# A nanobody against a clostridial DUF1292 protein

Our target is a DUF1292 domain-containing protein from Clostridium, and the sequence shown may be just one domain of it.

Target: MEKVFSFRDENGNVVKYKVKEHVEVGKNEYVIMCPENSCANYEVFRFEKEELDLVEDSDELSRIKAVSKVL

The site lies largely on strands, which supply the hydrophobic F5, F7, V19, V31, F47 and L52 along with S6, R8, H22, E24 and E29. Loops add K3, K69 and the charged stretch from E48 to E51.

Our binder is a nanobody of 123 residues, numbered sequentially along the chain.

Starting design: QVQLVESGGGLAKPGGSLRLSCVATGTIKRILAMGWYRQAPGKDRELVAEIIGRTQINYADSVKGRFTISRDDAKNAVYLQMSDLKSEDTAVYYCNIHAFVRTSSGSELIEYWGQGTRVTVSS

A model of the two together, with the target as the first chain:
């Protein structure tokens, strides 16, 4: 069974994500996730130590796309 | 291999406190989530608390305001501080971790469970 992970957005709403891929690019680790009900819309998160930061920079996203099997 | 060892369970009176500990040992690469589940006799296992990354913390409604989850990254440990205990909290508590493991096809998210620690709350 695929685990979903509950995140709270800036308004306090709960969004459930599925994990689709984990990749390493240089020194960074990323997890690619999609909302449970909208899994065509991938979001990329960077591990900063134990925190997950959303990746929005287009150059960073392009480097991740080059190694990703789902993006 | 990753092994999870829970401790801190035992007998408590209503209104009392216990602190559960879970230490992950073995080869750990990257932990996505750590948490606690519980199962009372004859009931389904339920989520009690989990922490995803460092900032995404979820609690079951029945424990909000009474239980606090925390983690110690240096020890690969997760804790559950239980306060204002009630008889309804009686259960076996299980530590749970989701972690990435390198495979031949890349990286895979693997779920790990502890053996459980019993908590009994009775007057």
């Amino acid at each position: 069974m695929e685990k979903v992970f509950s995140f709270r957005d800036e308004n306090g709403n709960v969004v459930k994500y599925k994990v689709k891929e984990h990749v390493e690019v240089g020194k960074n680790e990323y997890v690619i996730m999609c909302p449970e009900n909208s899994c065509a819309n991938y979001e990329v998160f960077r591990f900063e130590k134990e925190e997950l930061d959303l990746v929005e920079d287009s150059d960073e996203l392009s480097r991740i796309k080059a190694v990703s099997k789902v993006l | 291999q990753v092994q999870l060892v829970e401790s801190g369970g035992g007998l408590a009176k209503p209104g009392g406190s216990l602190r559960l500990s879970c230490v992950a040992t073995g080869t750990i690469k990257r932990i996505l989530a750590m948490g606690w589940y519980r199962q009372a006799p004859g009931k389904d296992r339920e989520l009690v608390a989990e922490i995803i990354g460092r900032t995404q913390i979820n609690y079951a409604d029945s424990v909000k305001g009474r239980f606090t989850i925390s983690r110690d990254d240096a020890k690969n440990a997760v804790y559950l501080q239980m306060s204002d205990l009630k008889s309804e909290d009686t259960a076996v508590y299980y530590c749970n971790i989701h972690a990435f493991v390198r495979t031949s096809s890349g990286s895979e998210l693997i779920e790990y469970w502890g053996q459980g620690t019993r908590v009994t709350v009775s007057s």

All the structures and binding outcomes here come from computation, and none has been measured. In each round, a script mutates the best design so far, which we call the incumbent, and we compare the two. Mutations always refer to the binder.

## The rim and the target's N-terminal end

We begin in CDR3 with S105D, and predicted binding is essentially unchanged. The serine only grazes the target's K69, and so does the aspartate. An opposite charge apparently earns little at such a glancing contact, and we keep the starting design.

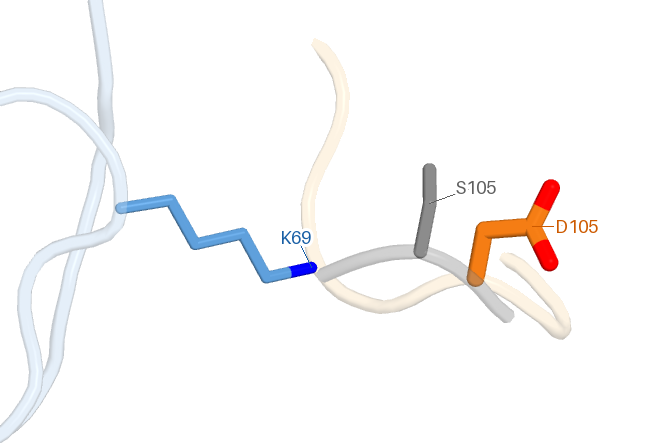
S105D beside the target's K69, with the old side chain in gray, the new one in orange and target residues in blue. Each close-up shows one of several predicted models, with close polar atoms joined by dashes; only those that persist from model to model count as bonds in the text.

Round 2 tries N58R in CDR2, which ranks about the same. The asparagine hydrogen-bonds to the backbone of the target's S6, while the arginine rests against that residue instead. The exchange seems roughly even, and the asparagine stays.

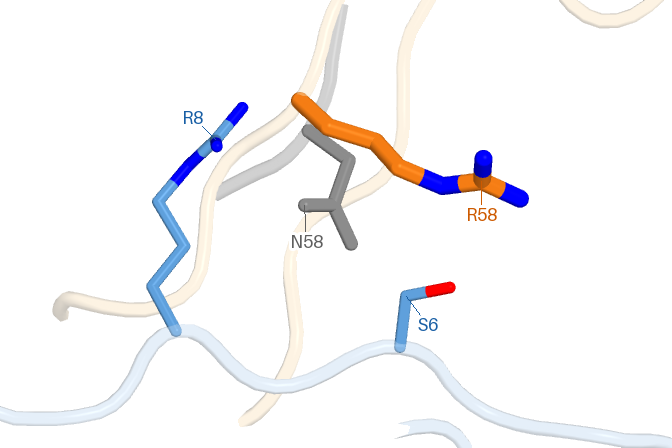
N58R with the target's S6 and R8.

Round 3 brings H98D in CDR3, and predicted affinity increases. The histidine lies against the target's K3 and F5. Aspartate keeps those contacts and adds a salt bridge to K3, whose hydrogen bond shifts from the binder's Y37 to its N96. Giving the lysine an acidic partner is the likely benefit, and this design becomes the incumbent.

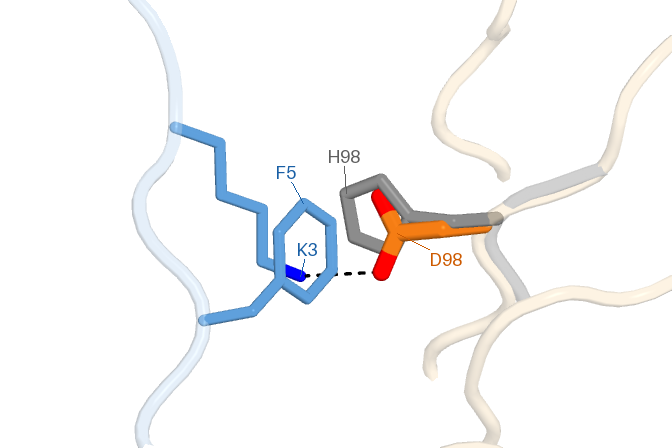
H98D with the target's K3 and F5.

With I52S in CDR2, round 4 sees predicted affinity fall sharply. The isoleucine covers the target's F5, S6 and F7, and the serine variant cannot be placed on the target reliably. A small polar side chain presumably fits those aromatic rings poorly. We keep isoleucine.

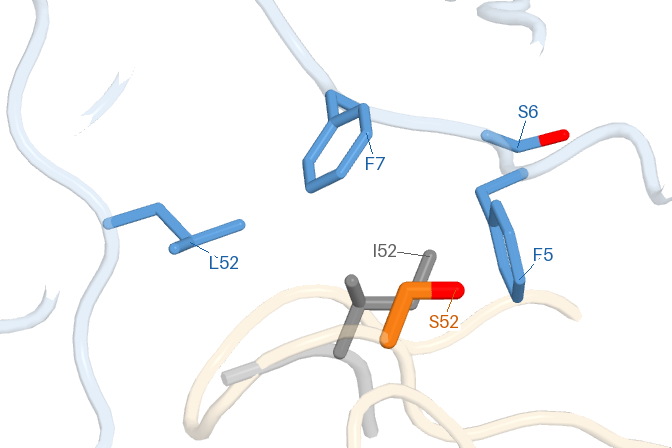
I52S with the target's F5, S6, F7 and L52.

Round 5 reverses a CDR3 charge with E111R, and the design ranks far worse. In the incumbent, the glutamate forms a salt bridge with the target's K3. Arginine still reaches that lysine, but now positive faces positive. Attraction has probably become repulsion, and the mutation is dropped.

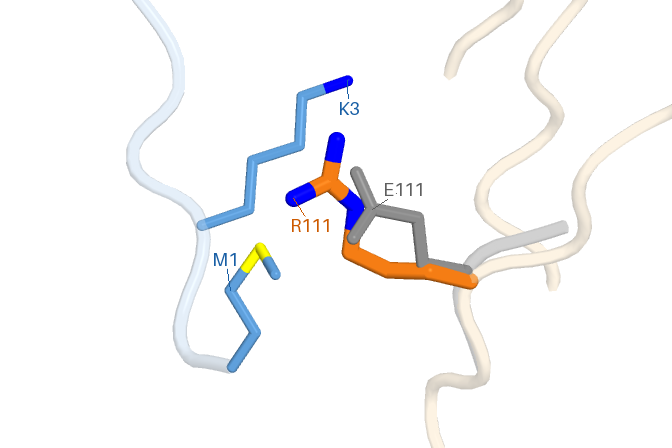
E111R near the target's M1 and K3.

## The hydrophobic face and its neighboring loops

Round 6 combines L32P+F100L, and predicted binding is greatly reduced. In the incumbent, L32 of CDR1 sits on the target's F5, and F100 of CDR3 meets the target's V19, H22 and V31. The variant has no dependable binding geometry. Proline may distort CDR1, or leucine may fill less space than the ring, but we cannot separate the two. Both are discarded.

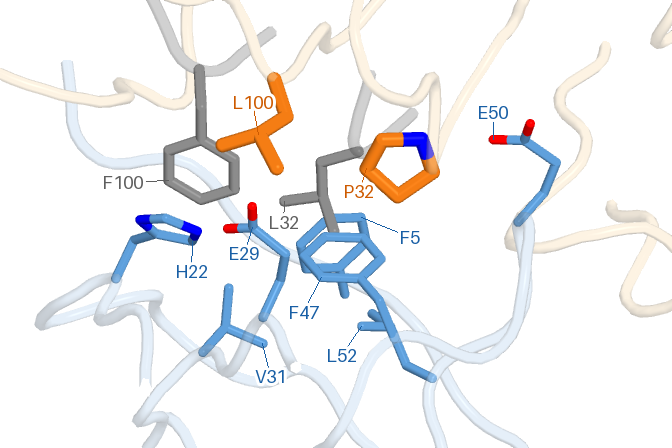
L32P+F100L with target residues including F5, H22, V31 and F47.

In round 7 we have R54V+I110Y, and predicted affinity rises. In CDR2, the arginine lies along the target's E50 and E51, with a backbone hydrogen bond to E50. Valine gives up that bond, keeps the packing and also reaches the target's L52. Nearby, the binder's Q56 settles against the target's R8, while the binder's R30 and R71 lose some contact with the target's K49 and E50, respectively.

Position 110, in CDR3, makes no lasting target contact with either side chain. The extra hydrophobic contact from valine is a plausible explanation, but neither mutation is tested alone. Both enter the new incumbent.

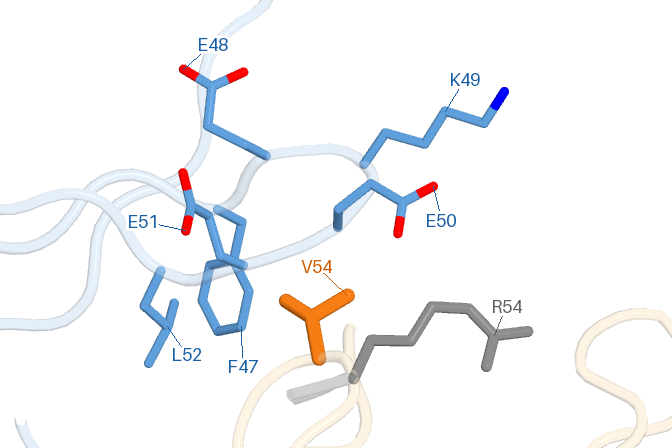
R54V beside the target's stretch from F47 to L52.

Round 8 makes the substitution I52L, and the modelled interface deteriorates severely. The isoleucine rests on the target's F5 and F7, whereas the leucine variant yields no trustworthy arrangement. Leucine is just as large and similarly greasy, but it branches farther from the backbone. Together with the serine result, this suggests that the position needs isoleucine's particular shape, so we retain it.

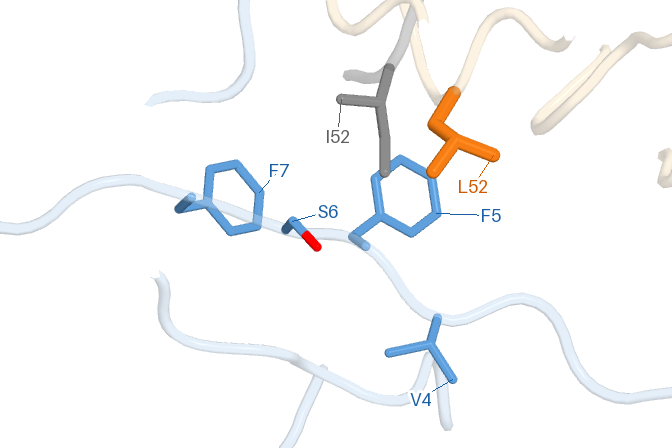
I52L with the target's V4, F5, S6 and F7.

Round 9 tests D98G, and predicted affinity decreases steeply. Glycine removes the side chain that touches the target's F5 and pairs with its K3, and the placement of the binder becomes uncertain. Histidine supports a complex without that salt bridge, so lost packing or a more flexible backbone probably matters as well. Aspartate stays.

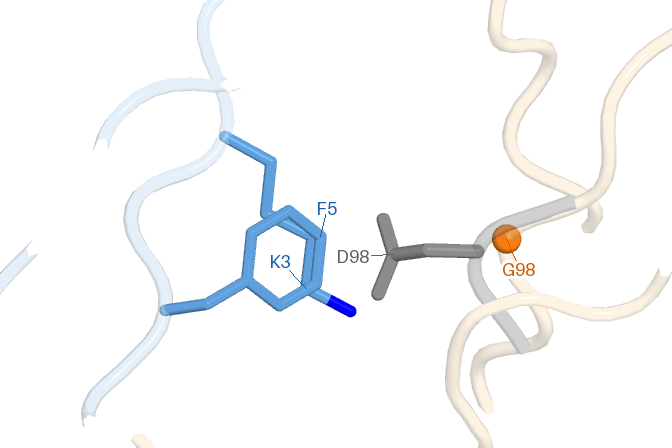
D98G with the target's K3 and F5.

## CDR3 across the target's strands

For S107Y, in round 10, predicted binding is reduced. The serine touches the target's H22 and hydrogen-bonds to it. Tyrosine spreads over H22 and E24 but loses the bond. Elsewhere, the binder's K29 gains a salt bridge to the target's E29, and the binder's L32 reaches the target's V19. The compact polar contact seems to be worth more than these additions, and we keep serine.

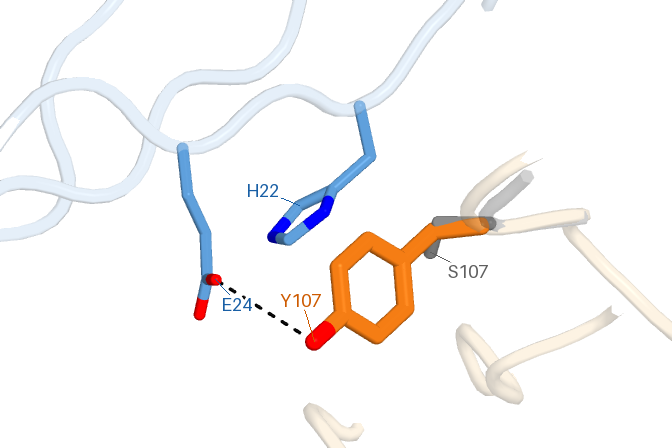
S107Y with the target's H22 and E24.

Round 11 is L109I, which ranks worse. Both side chains lie against the target's F5 and V19, so the contacts do not explain the difference. Branching may again affect the fit, and leucine remains.

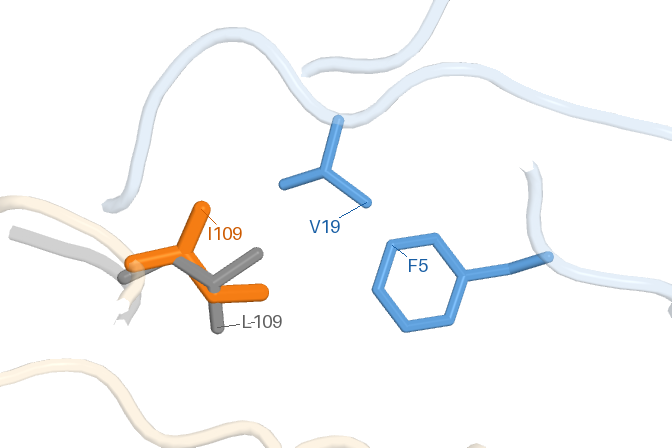
L109I with the target's F5 and V19.

Round 12 introduces E111A, and predicted affinity falls. The glutamate's packing and salt bridge with the target's K3 disappear, and alanine makes no stable contact in their place. The binder's Y37 regains its hydrogen bond to K3, while its Q56 loses packing against the target's R8. A neutral residue thus costs something here and a positive one costs much more, which suggests that the negative charge itself is useful. Glutamate stays.

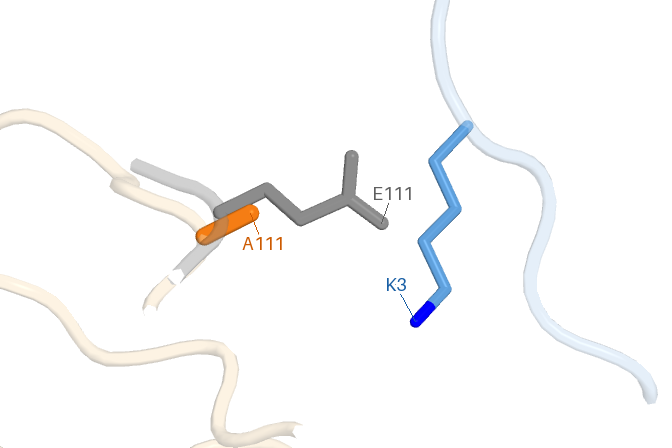
E111A with the target's K3.

## CDR1, CDR3 and the surface around the target's H22

Round 13 turns to R30Y in CDR1, and predicted affinity drops a long way. The arginine both leans on the target's F47 and forms a salt bridge with the target's E29. Tyrosine touches both residues but cannot supply the charge.

Its neighbors rearrange too. The binder's K29 loses packing against the target's H22 and E24 and pairs with E29, while the binder's L32 reaches the target's F47 and L52. These shifts apparently cannot replace an arginine that suits both an acid and a ring, so we keep it.

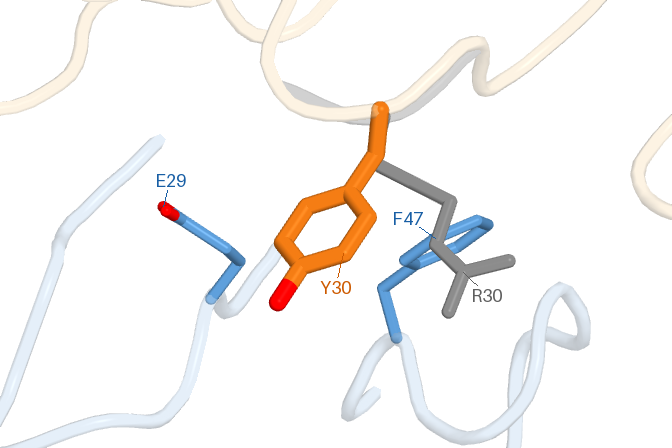
R30Y with the target's E29 and F47, showing the old binder laid onto the new pose.

Round 14 pairs F100A+S107R in CDR3, and the result ranks far worse. The incumbent's phenylalanine covers the target's V19 and H22, and its serine hydrogen-bonds to H22. The variant finds no convincing position on the target. Alanine could leave a cavity and arginine could crowd the histidine, but we cannot assign the loss to either. Neither is kept.

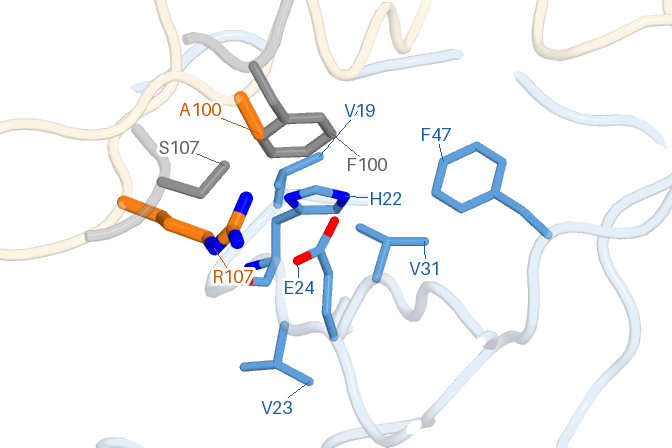
F100A+S107R near the target's V19, H22, E24 and V31, with the variant laid onto the earlier design's pose.

In round 15, K29L in CDR1 improves predicted binding. The lysine lies against the target's H22 and E24 and forms a salt bridge with E24. Leucine gives all of that up and merely brushes the target's E29. The contacts do not account for the gain, although an exposed salt bridge can be worth little once we allow for displacing water and immobilizing a long side chain. The leucine design is our new incumbent.

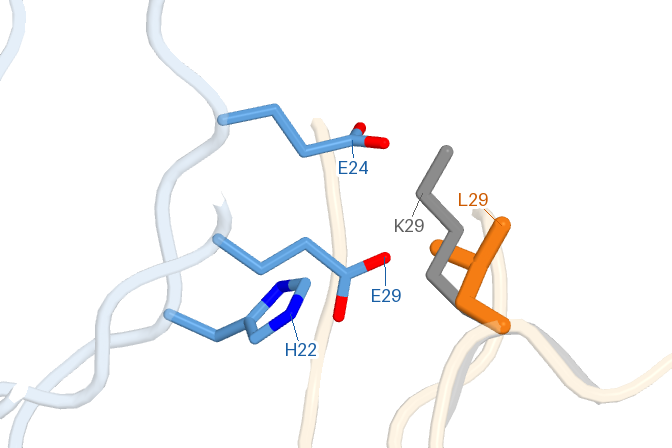
K29L with the target's H22, E24 and E29.

Round 16 follows with L29Y, and predicted affinity decreases. Where leucine hardly meets the target, tyrosine reaches its H22 and E24 and hydrogen-bonds to E24. The binder's R30 gains packing against the target's E29, but the binder's V54 loses the target's L52. Lysine and tyrosine both engage H22 and E24, and both rank below leucine, so reaching that patch from here seems not to pay. Leucine stays.

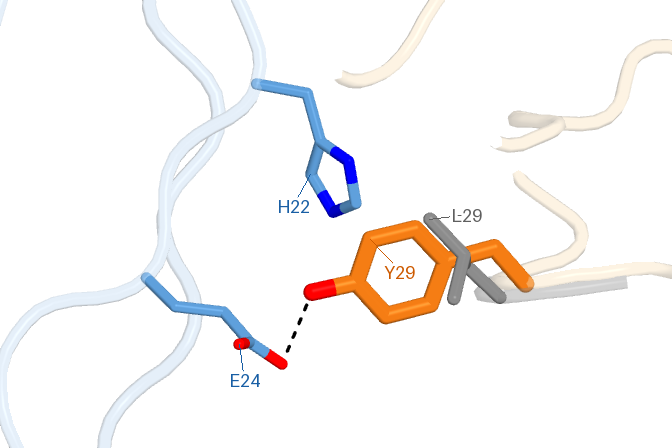
L29Y with the target's H22 and E24.

## CDR2 between the target's R8 and E50

Round 17 gives us Q56D, and predicted binding is strongly reduced. The glutamine lies along the target's R8 and hydrogen-bonds to its backbone. Aspartate keeps the bond but rests on the target's F7, with no salt bridge to R8. The binder's L32 and I52 pick up the target's V19 and S6, respectively, while its V54 loses the target's L52. An unpaired charge beside an aromatic ring may be the cost, and we retain glutamine.

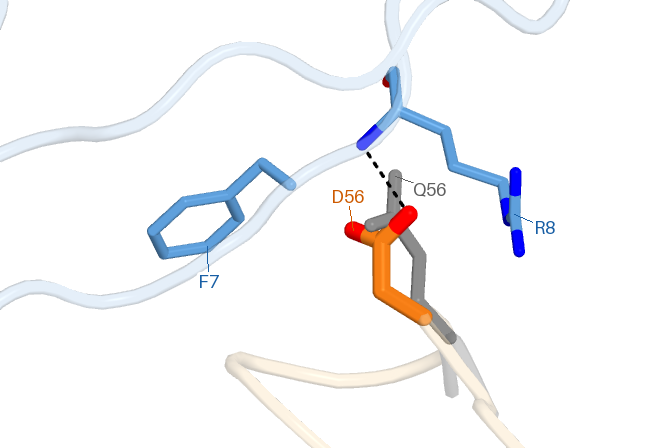
Q56D with the target's F7 and R8.

With G53L+T55K in round 18, the modelled interface deteriorates. The glycine only skims the target's F7 and L52, whereas leucine presses against both and against F47. The threonine touches the target's E50 and hydrogen-bonds to its backbone, but lysine holds no steady contact, despite the acids nearby.

Meanwhile, the binder's V54 loses the target's E51 and L52, and its I57 loses a backbone hydrogen bond to the target's R8. CDR2 seems to be displaced, though either mutation could be responsible, and both are dropped.

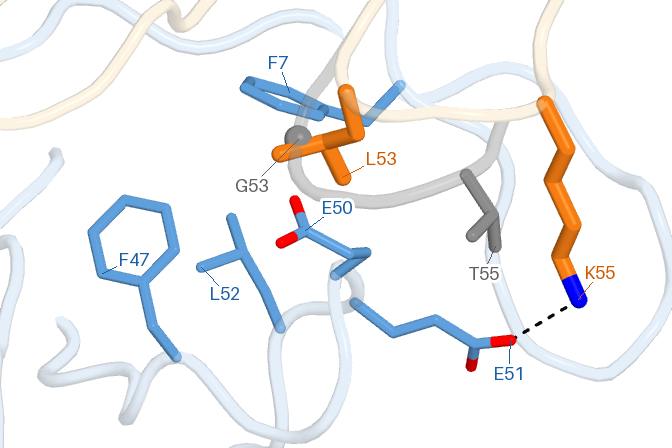
G53L+T55K with the target's F7, F47, E50, E51 and L52.

Round 19 tries I57Y, and predicted affinity falls. The isoleucine's backbone hydrogen-bonds to the target's R8, which the tyrosine scarcely reaches. The binder's N58 also loses its bond to the target's S6 backbone, and its V54 loses the target's L52, although its Q56 gains the target's F7. The larger side chain may disturb how CDR2 aligns with the target strand, so isoleucine stays.

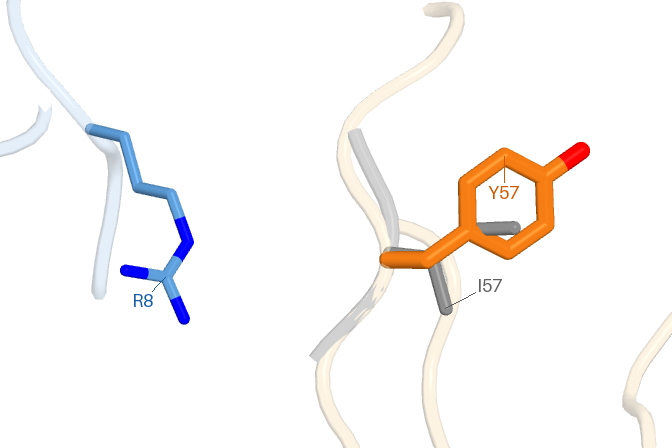
I57Y with the target's R8.

## The interface as a whole

The best design overall is the incumbent from round 15, carrying K29L+R54V+H98D+I110Y. It ranks far better than the start, and its interface is predicted with confidence.

Final design: QVQLVESGGGLAKPGGSLRLSCVATGTILRILAMGWYRQAPGKDRELVAEIIGVTQINYADSVKGRFTISRDDAKNAVYLQMSDLKSEDTAVYYCNIDAFVRTSSGSELYEYWGQGTRVTVSS

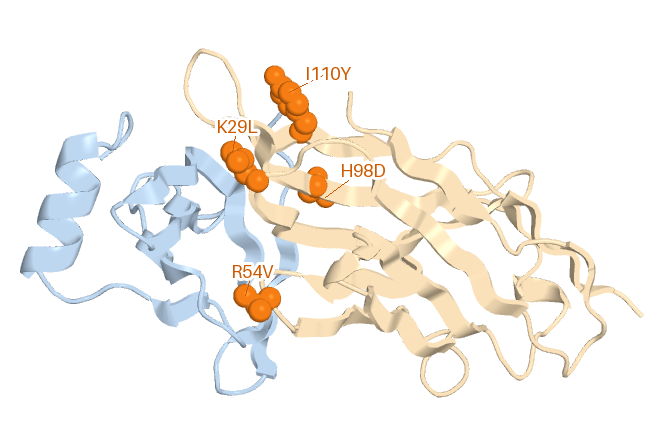
The final complex, with the target in pale blue, the binder in pale orange and the side chains that differ from the start as orange spheres.

So what does this target want? The predictions favor a closely fitted hydrophobic center, with the binder's L32, A33, I52 and L109 gathered around the target's F5, and the binder's F100 over the target's V19, H22 and V31. Shape appears to matter, with isoleucine preferred at 52 and leucine at 109. The evidence for L32 and F100 is less direct, since they change only alongside another mutation.

Around that center, the predictions favor acids at binder positions 98 and 111 for the target's K3, and arginine at 30 for the target's E29 and F47. They also favor small, polar serine at 107 for the target's H22, and leucine over lysine or tyrosine at 29. In CDR2, they support valine at 54, adopted together with tyrosine at 110, and keeping T55, Q56 and I57 for their hydrogen bonds to the target's E50 and R8.

The changes to avoid, in these models, are a positive charge facing the target's K3, glycine at binder position 98, aspartate at 56, and tyrosines that displace a polar interaction at 30, 57 or 107. Above all, the predictions favor preserving the fit of the existing interface over simply adding contacts.